# A minibinder for a bacterial PIN domain nuclease

The target was a bacterial PIN domain nuclease, possibly one domain of a larger protein.

Target sequence: MIYLTDTNVLLGAVYRADARYSSVQVAVHKLWASGHELQTTFQNFAEFWNVSTRPANRNGFGNTSAQTDTSLRYIESLFPLLPDSPDVYPVWRQLVAKYKVLGVQVHDARLVAAMIAHNVKHILTFNVTDFQRYTDEGIEVVNPATV

The site was mostly helical, with aromatic and aliphatic side chains (Val14, His29, Trp32, Tyr74, Leu78) bordered by polar ones (Arg16, Gln25, Ser77).

Starting binder, 94 residues: MSAAERRYEDLFVPLDREPTEADVRAVVDALARQDDFREEPNFLGYAIGKYGAKRILLGYTDGLDQLKDVARRYLAANPDSPLKEMVENVLRPR

Computed backbone of the complex, before any changes:
């Protein structure tokens, strides 16, 4: 099966200092060894770069752009991109209206729209509560800690 | 757990640690001795892809040509592997 891999999982996949590192290593090992595909989106890579380079005192990792480039090359080698699709915008537009999405929540809705557009049923994320309402759209929210 | 997976289990670094260069080399040497990559295609694909990616991240160069040869053999044996793209990335410059 294909899992959409959220940014917090990508961060935990590469940064040992991240508290989620061990949980992610266990989860991706089990999923990959079972023949599941762990994919992600351009949105997740952009967010990965943002958080990686954000100062540590502002909830980032404080990495230089060169350090982040090396880390993203590692992430790119393990997590293929779902391609951009013109179907994402109309799905997202319906989701934000249906669920009365506010503020930064639009970004999670965009990931769900990408899942629907690509017929991806599983999302691997630590932000379970942020995606729970979208289970009515036929997605399953999987916490790496429970794999 | 398959017999092949058990054979490699002791070589894997515990998942909450970074592998050393010696750990990566030991896995590559074991994979180079693998006779039939169709035996455990999901597990072997994962091992090739993960340790290939770790070499890039950590800057290890020892055994890279050997790992690329392993990747080519795996892909030839498993053209429909769900891990195909991960293993192909071992062959690409990064």
């Amino acid at each position: 099966m294909i899992y959409l891999t959220d940014t917090n999982v990508l961060l935990g996949a590469v940064y040992r200092a991240d508290a989620r590192y061990s949980s992610v290593q266990v989860a991706v090992h089990k999923l990959w060894a079972s023949g599941h595909e762990l994919q992600t989106t351009f949105q997740n890579f952009a967010e990965f770069w943002n958080v990686s380079t954000r100062p540590a005192n502002r909830n980032g990792f404080g990495n230089t752009s060169a350090q982040t480039d090396t880390s993203l090359r590692y992430i790119e080698s393990l997590f293929p991109l779902l391609p951009d699709s013109p179907d994402v915008y109309p799905v997202w537009r319906q989701l934000v209206a249906k669920y009365k999405v506010l503020g930064v929540q639009v970004h999670d809705a965009r990931l769900v729209a990408a899942m629907i557009a690509h017929n991806v049923k599983h999302i691997l994320t630590f932000n379970v509560t942020d995606f729970q309402r979208y289970t009515d759209e036929g997605i399953e929210v999987v916490n790496p800690a429970t794999v | 757990m398959s017999a092949a997976e058990r054979r490699y289990e002791d070589l894997f670094v515990p998942l909450d640690r970074e592998p050393t260069e010696a750990d990566v080399r030991a896995v590559v040497d074991a994979l180079a001795r693998q006779d039939d990559f169709r035996e455990e295609p999901n597990f072997l694909g994962y091992a090739i892809g993960k340790y290939g990616a770790k070499r890039i991240l950590l800057g290890y160069t020892d055994g890279l040509d050997q790992l690329k040869d392993v990747a080519r053999r795996y892909l030839a044996a498993n053209p429909d592997s769900p891990l195909k793209e991960m293993v192909e990335n071992v062959l690409r410059p990064r």

All structures and binding changes were computed, and none was confirmed by measurement. Each step mutated the reference, the best design so far, and was compared with it. Mutated positions always belong to the binder.

## Step 1: Lys54→Leu

Carrying Lys54→Leu, the binder was predicted to bind far more strongly, and it became the reference. Both side chains lay against target Tyr74 from the binder's third helix. Leucine probably suited the aromatic ring better by offering a nonpolar surface without a charge.

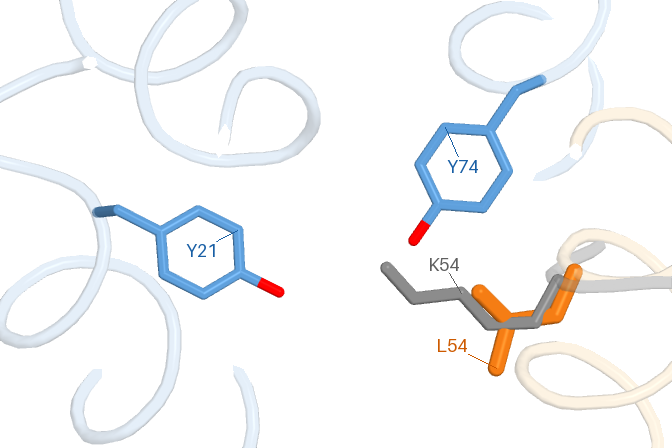
Lys54→Leu near target Tyr21 and Tyr74, with the old side chain gray, the new one orange and target residues blue. Here and below, any dashes link polar atoms that lie close in one sampled model; the description keeps to bonds found in a majority of the models.

## Step 2: Arg25→Lys

In predicted binding, Arg25→Lys was on par with the reference and was not kept. This second-helix position retained its positive charge and made no lasting target contact either way.

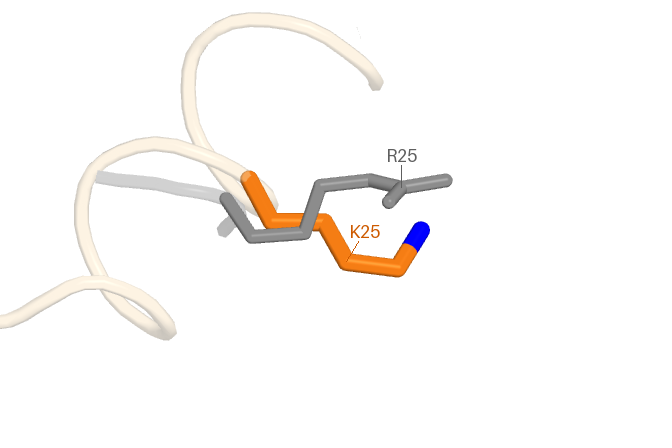
Arg25→Lys, with no target residue near enough to show.

## Step 3: Leu54→Pro/Leu57→Met

Leu54→Pro/Leu57→Met gave a large predicted loss in affinity and was discarded. Both leucines had touched target Tyr74, with Leu57 also reaching Val14, but the mutant could not be placed reliably. Proline may have distorted the helix, although methionine could also have contributed.

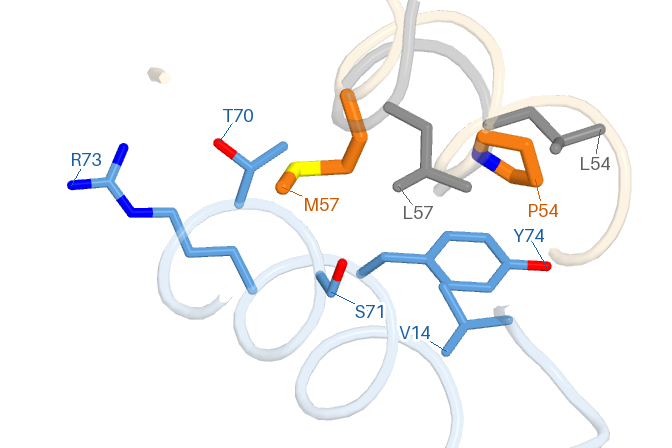
Leu54→Pro/Leu57→Met near target Val14, Arg73 and Tyr74.

## Step 4: Gly49→Asn/Ala53→Leu

With Gly49→Asn/Ala53→Leu, modelled binding was much looser, and the reference stayed. In the third helix, Gly49 had grazed target Leu78, while Ala53 sat against Tyr74 and Leu78. No dependable complex emerged, perhaps because one or both larger side chains lacked room.

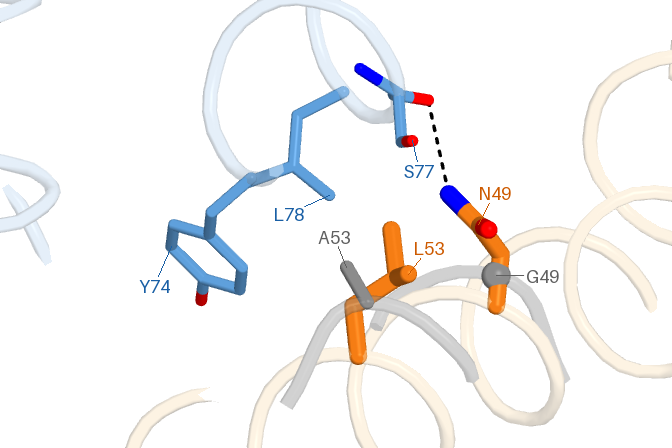
Gly49→Asn/Ala53→Leu near target Tyr74, Ser77 and Leu78.

## Step 5: Phe43→Val/Ile56→Lys

Carrying Phe43→Val/Ile56→Lys, the binder was predicted to interact far more weakly, and the pair was dropped. Phe43 had covered target Ala33, and Ile56 had met Arg73 and Tyr74. The mutant's placement was uncertain. Lost aromatic bulk or a positive charge beside target Arg73 could explain the result.

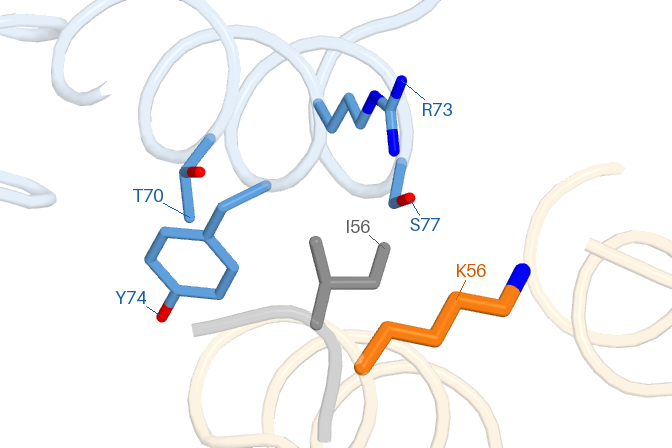
Ile56→Lys near target Thr70, Arg73, Tyr74 and Ser77.

## Step 6: Leu57→Phe

Leu57→Phe made the binder far inferior in predicted binding and was rejected. Leucine had fitted against target Val14 and Tyr74, whereas phenylalanine yielded no reliable binding arrangement. Since both are hydrophobic, shape probably mattered here.

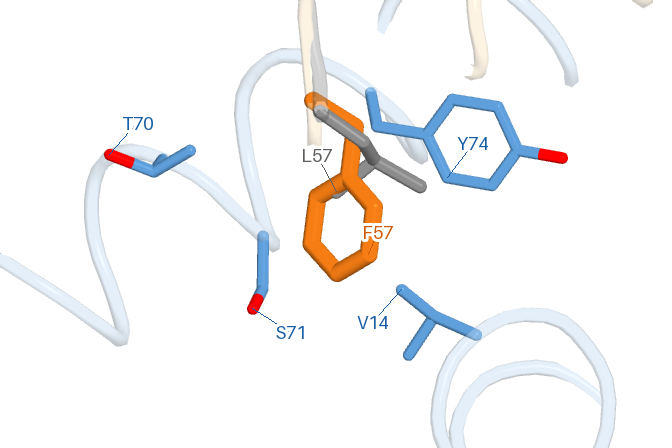
Leu57→Phe near target Val14, Thr70, Ser71 and Tyr74.

## Step 7: Ile56→Leu/Leu57→Ala

Ile56→Leu/Leu57→Ala brought a steep fall in computed affinity and was not kept. The original pair had spanned target Val14, Arg73 and Tyr74, and the mutant had no trustworthy fit. Alanine may have left a gap, but its effect was inseparable from the altered branching at position 56.

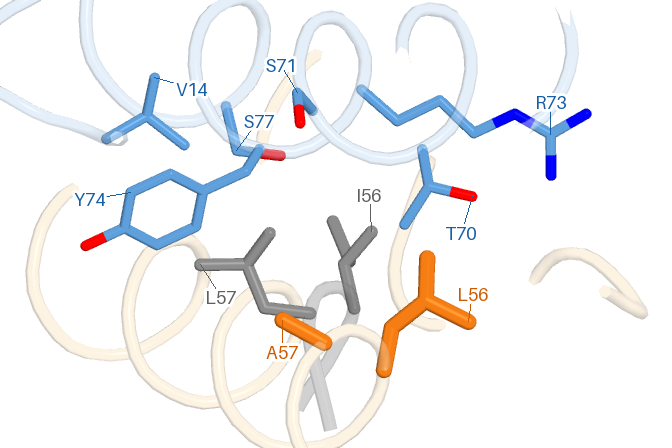
Ile56→Leu/Leu57→Ala near target Val14, Arg73 and Tyr74.

## Step 8: Leu15→Ala/Leu54→Lys/Glu85→Ser

With Leu15→Ala/Leu54→Lys/Glu85→Ser, modelled binding was about unchanged, so the reference stayed. In a binder loop, Ala15 kept the backbone hydrogen bond to target Arg16 but gave up leucine's contacts with Gln25 and Val26. In the fifth helix, Ser85 only brushed target Pro80, where glutamate had rested. Lys54 still met target Tyr74 but brought its positive charge close to Arg16.

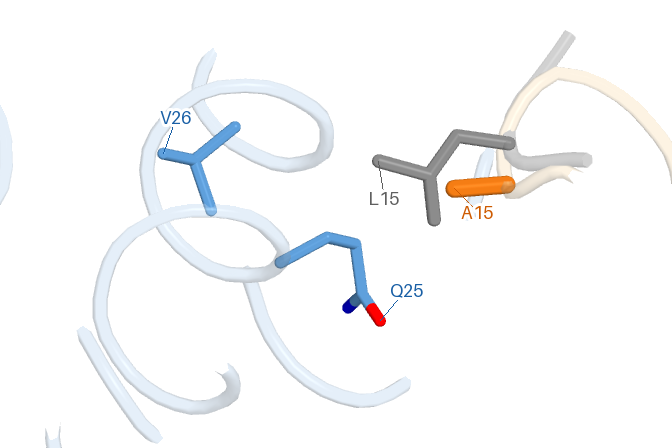
Leu15→Ala near target Gln25 and Val26.

## Step 9: Leu15→Ala/Glu85→Ser

Carrying Leu15→Ala/Glu85→Ser, the binder was predicted to bind more strongly and became the reference. Ala15 moved from target Arg16, Gln25 and Val26 to Ser22, touching it and forming a backbone hydrogen bond. Ser85 again only skimmed target Pro80. Neither mutation could be credited alone, but this design differed from step 8 only at position 54, which again favored leucine over lysine.

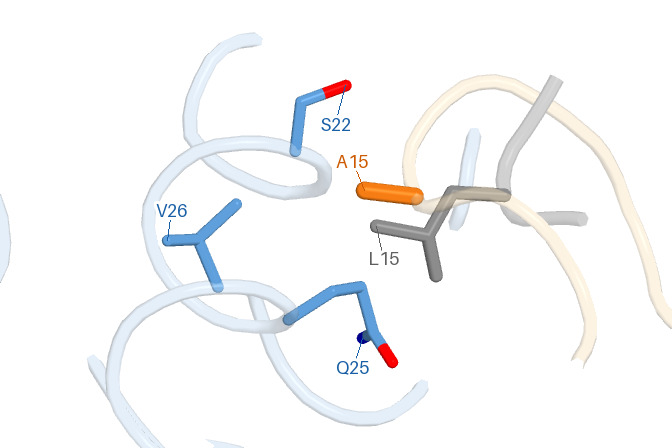
Leu15→Ala near target Ser22, Gln25 and Val26.

## Step 10: Arg94→Gln

Arg94→Gln left predicted binding level with the reference and was not adopted. The C-terminal arginine had only grazed target Arg73 and Ser77, and glutamine made no persistent contact. A new salt bridge between binder Glu18 and target Arg16 brought no evident net benefit.

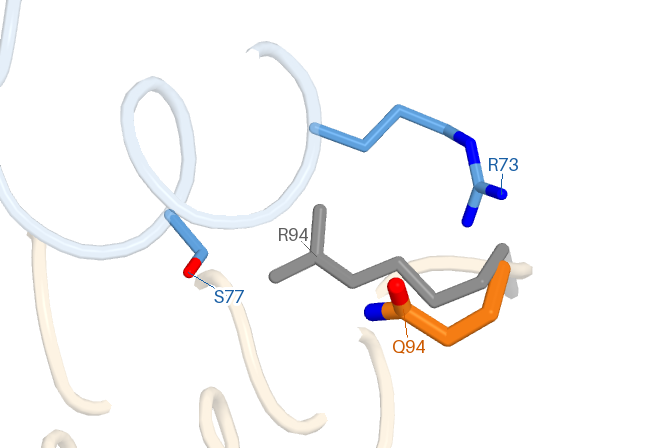
Arg94→Gln near target Arg73 and Ser77.

## Step 11: Ala15→Tyr/Leu57→Ser

Ala15→Tyr/Leu57→Ser caused a large predicted loss in affinity and was discarded. Tyr15 traded target Ser22 for Gln25, Val26 and His29. Ser57 kept target Tyr74 but lost Val14, while binder Ile56 lost Arg73 and Tyr74. A small polar residue probably served this hydrophobic patch poorly, although tyrosine may have shared responsibility.

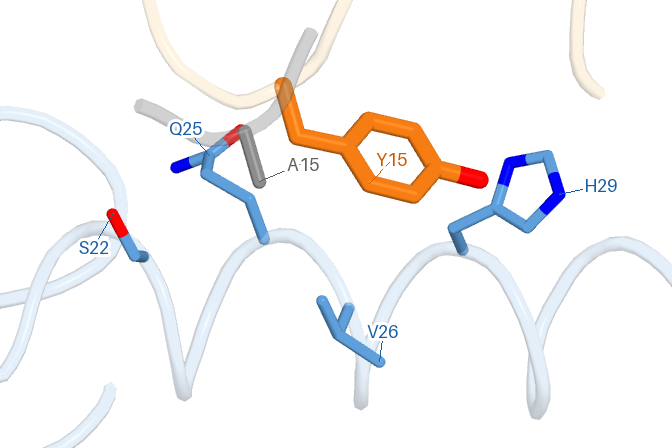
Ala15→Tyr near target Ser22, Gln25, Val26 and His29.

## Step 12: Asp16→Trp/Tyr46→Asp/Ile56→Leu

With Asp16→Trp/Tyr46→Asp/Ile56→Leu, modelled binding was far looser, and the reference stayed. The backbone of binder Asp16 had hydrogen-bonded to target Arg16, and Ile56 had touched Arg73 and Tyr74. Tyr46, in the third helix, had hydrogen-bonded to target His29 and lain against His29, Trp32 and Ala33. The mutant lacked a credible placement. Replacing that ring with a short acid was one plausible cause among the three.

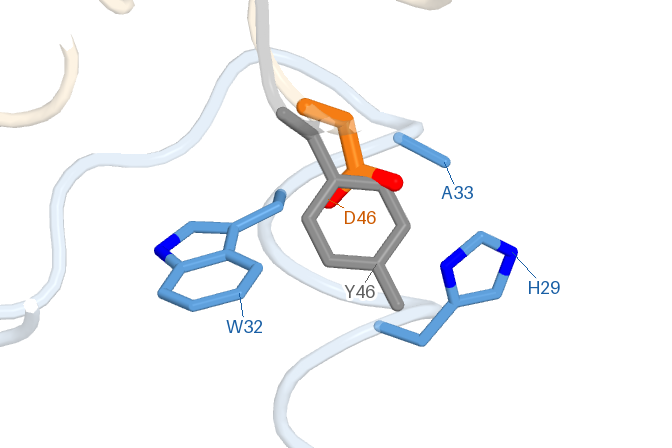
Tyr46→Asp near target His29, Trp32 and Ala33.

## Step 13: Tyr60→Phe/Pro93→Val/Arg94→Gln

Carrying Tyr60→Phe/Pro93→Val/Arg94→Gln, the binder formed a stronger predicted interaction and became the reference. None of the new loop residues held a target contact, so contacts did not explain the gain. Gln94 alone had been neutral, which suggested a role for at least one of the other two.

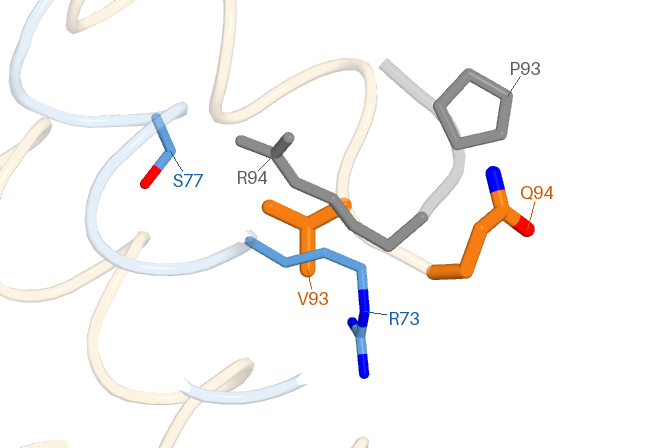
Pro93→Val and Arg94→Gln near target Arg73 and Ser77.

## Step 14: Leu58→Asn

Leu58→Asn left the binder far behind the reference in predicted binding and was rejected. Neither residue engaged the target consistently, yet hydrogen bonds shifted elsewhere, and binder Asn42 lost its bond to the backbone of target Ser34. Leucine may have supported the third helix from within the binder.

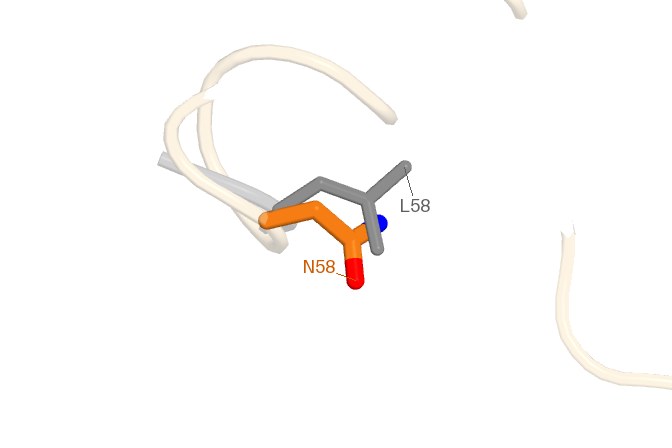
Leu58→Asn, with no target residue near enough to show.

## Step 15: Lys50→Ala/Ser85→Leu

Lys50→Ala/Ser85→Leu sharply lowered computed affinity and was dropped. Lys50, in the third helix, had hydrogen-bonded to target Gln25, whereas alanine only brushed Leu78. Leu85 made fuller contact with target Pro80 than serine had. The lost hydrogen bond may have mattered, but the two effects were not separated.

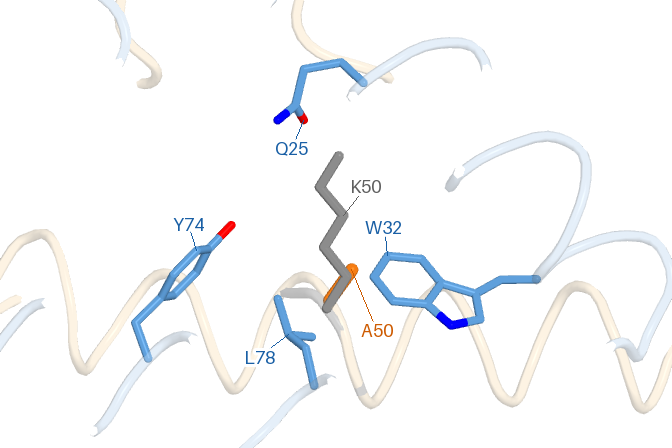
Lys50→Ala near target Gln25, Trp32, Tyr74 and Leu78.

## Step 16: Val28→Ala/Arg55→Tyr

With Val28→Ala/Arg55→Tyr, modelled binding was tighter, and this became the reference. Neither position, in the second and third helices respectively, had a sustained target contact before or after. Binder Ala15 gained contacts with target Tyr21 and Gln25, and its backbone hydrogen bond switched from Ser22 to Arg16. The benefit was presumably indirect.

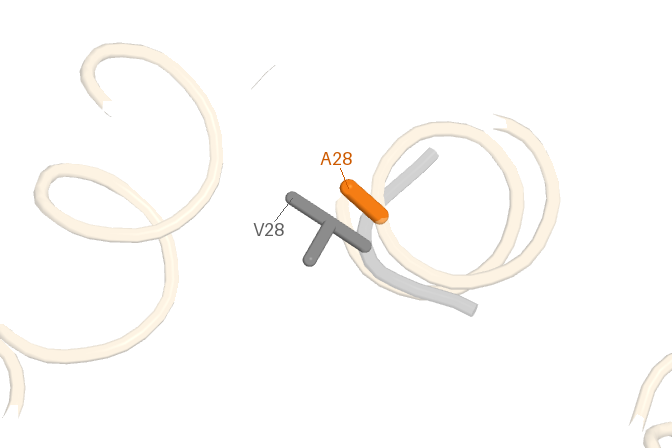
Val28→Ala, with no target residue near enough to show.

## Step 17: Asn42→Met/Leu57→Tyr

Carrying Asn42→Met/Leu57→Tyr, the binder was predicted to interact far more weakly, and the reference stayed. Asn42, in the third helix, had lain along target Ala33, Ser34 and Gly35, whereas methionine reached Glu37. Tyr57 kept target Val14 and Tyr74 and added a hydrogen bond to the Val14 backbone. However, the binder shifted, and its Ala15 and Arg17 lost their backbone bonds to target Arg16. Either larger side chain may have displaced it.

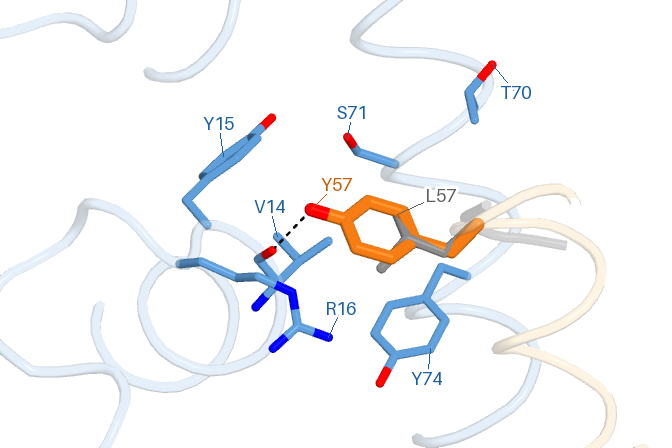
Leu57→Tyr near target Val14, Tyr15, Arg16 and Tyr74.

## The resulting design

The best design came from step 16 and carried Leu15→Ala/Val28→Ala/Lys54→Leu/Arg55→Tyr/Tyr60→Phe/Glu85→Ser/Pro93→Val/Arg94→Gln. It was predicted to bind far better than the start, with a confidently modelled interface.

Final sequence: MSAAERRYEDLFVPADREPTEADVRAVADALARQDDFREEPNFLGYAIGKYGALYILLGFTDGLDQLKDVARRYLAANPDSPLKSMVENVLRVQ

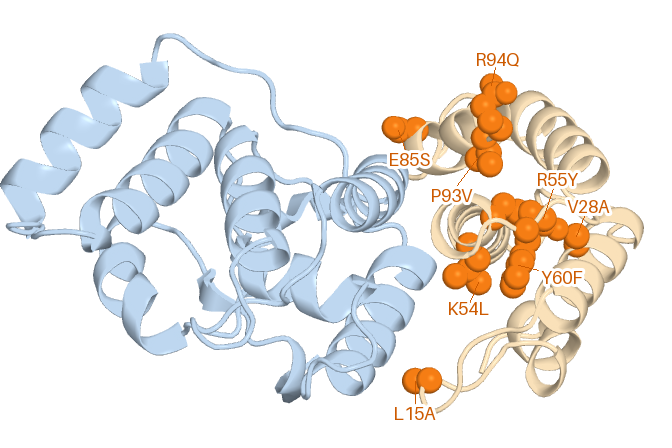
The final complex, with the target pale blue, the binder pale orange and side chains differing from the start as orange spheres.

## What this target wants from a binder

The predictions favored a closely fitted, nonpolar third helix against target Val14, Arg73, Tyr74 and Leu78, with small Ala53 and branched Ile56 and Leu57. Every design that replaced Leu57 fared far worse, although only phenylalanine was tested alone. Leucine was also preferred to lysine at position 54, near target Arg16, and to asparagine at position 58, off the interface.

The favored design also placed aromatic Tyr46 against target His29 and Trp32, and long, polar Lys50 within hydrogen-bonding reach of Gln25. Compact Asn42 lay along target Ala33 to Gly35, while the loop bearing small Ala15 offered backbone hydrogen bonds to target Arg16. Nonpolar Pro82, Leu83 and Met86 covered target Trp32, Gly35, Glu37 and Leu78, and Asn89 bonded to the Ser77 backbone. These preferences rested on modelled contacts or combined mutations.

The changes to avoid, by these predictions, were reshaping Leu57, making positions 54 or 58 polar and, less certainly, adding bulk at 49 or 53 or shortening Tyr46 or Lys50. An extra hydrogen bond or salt bridge did not by itself signal better predicted binding.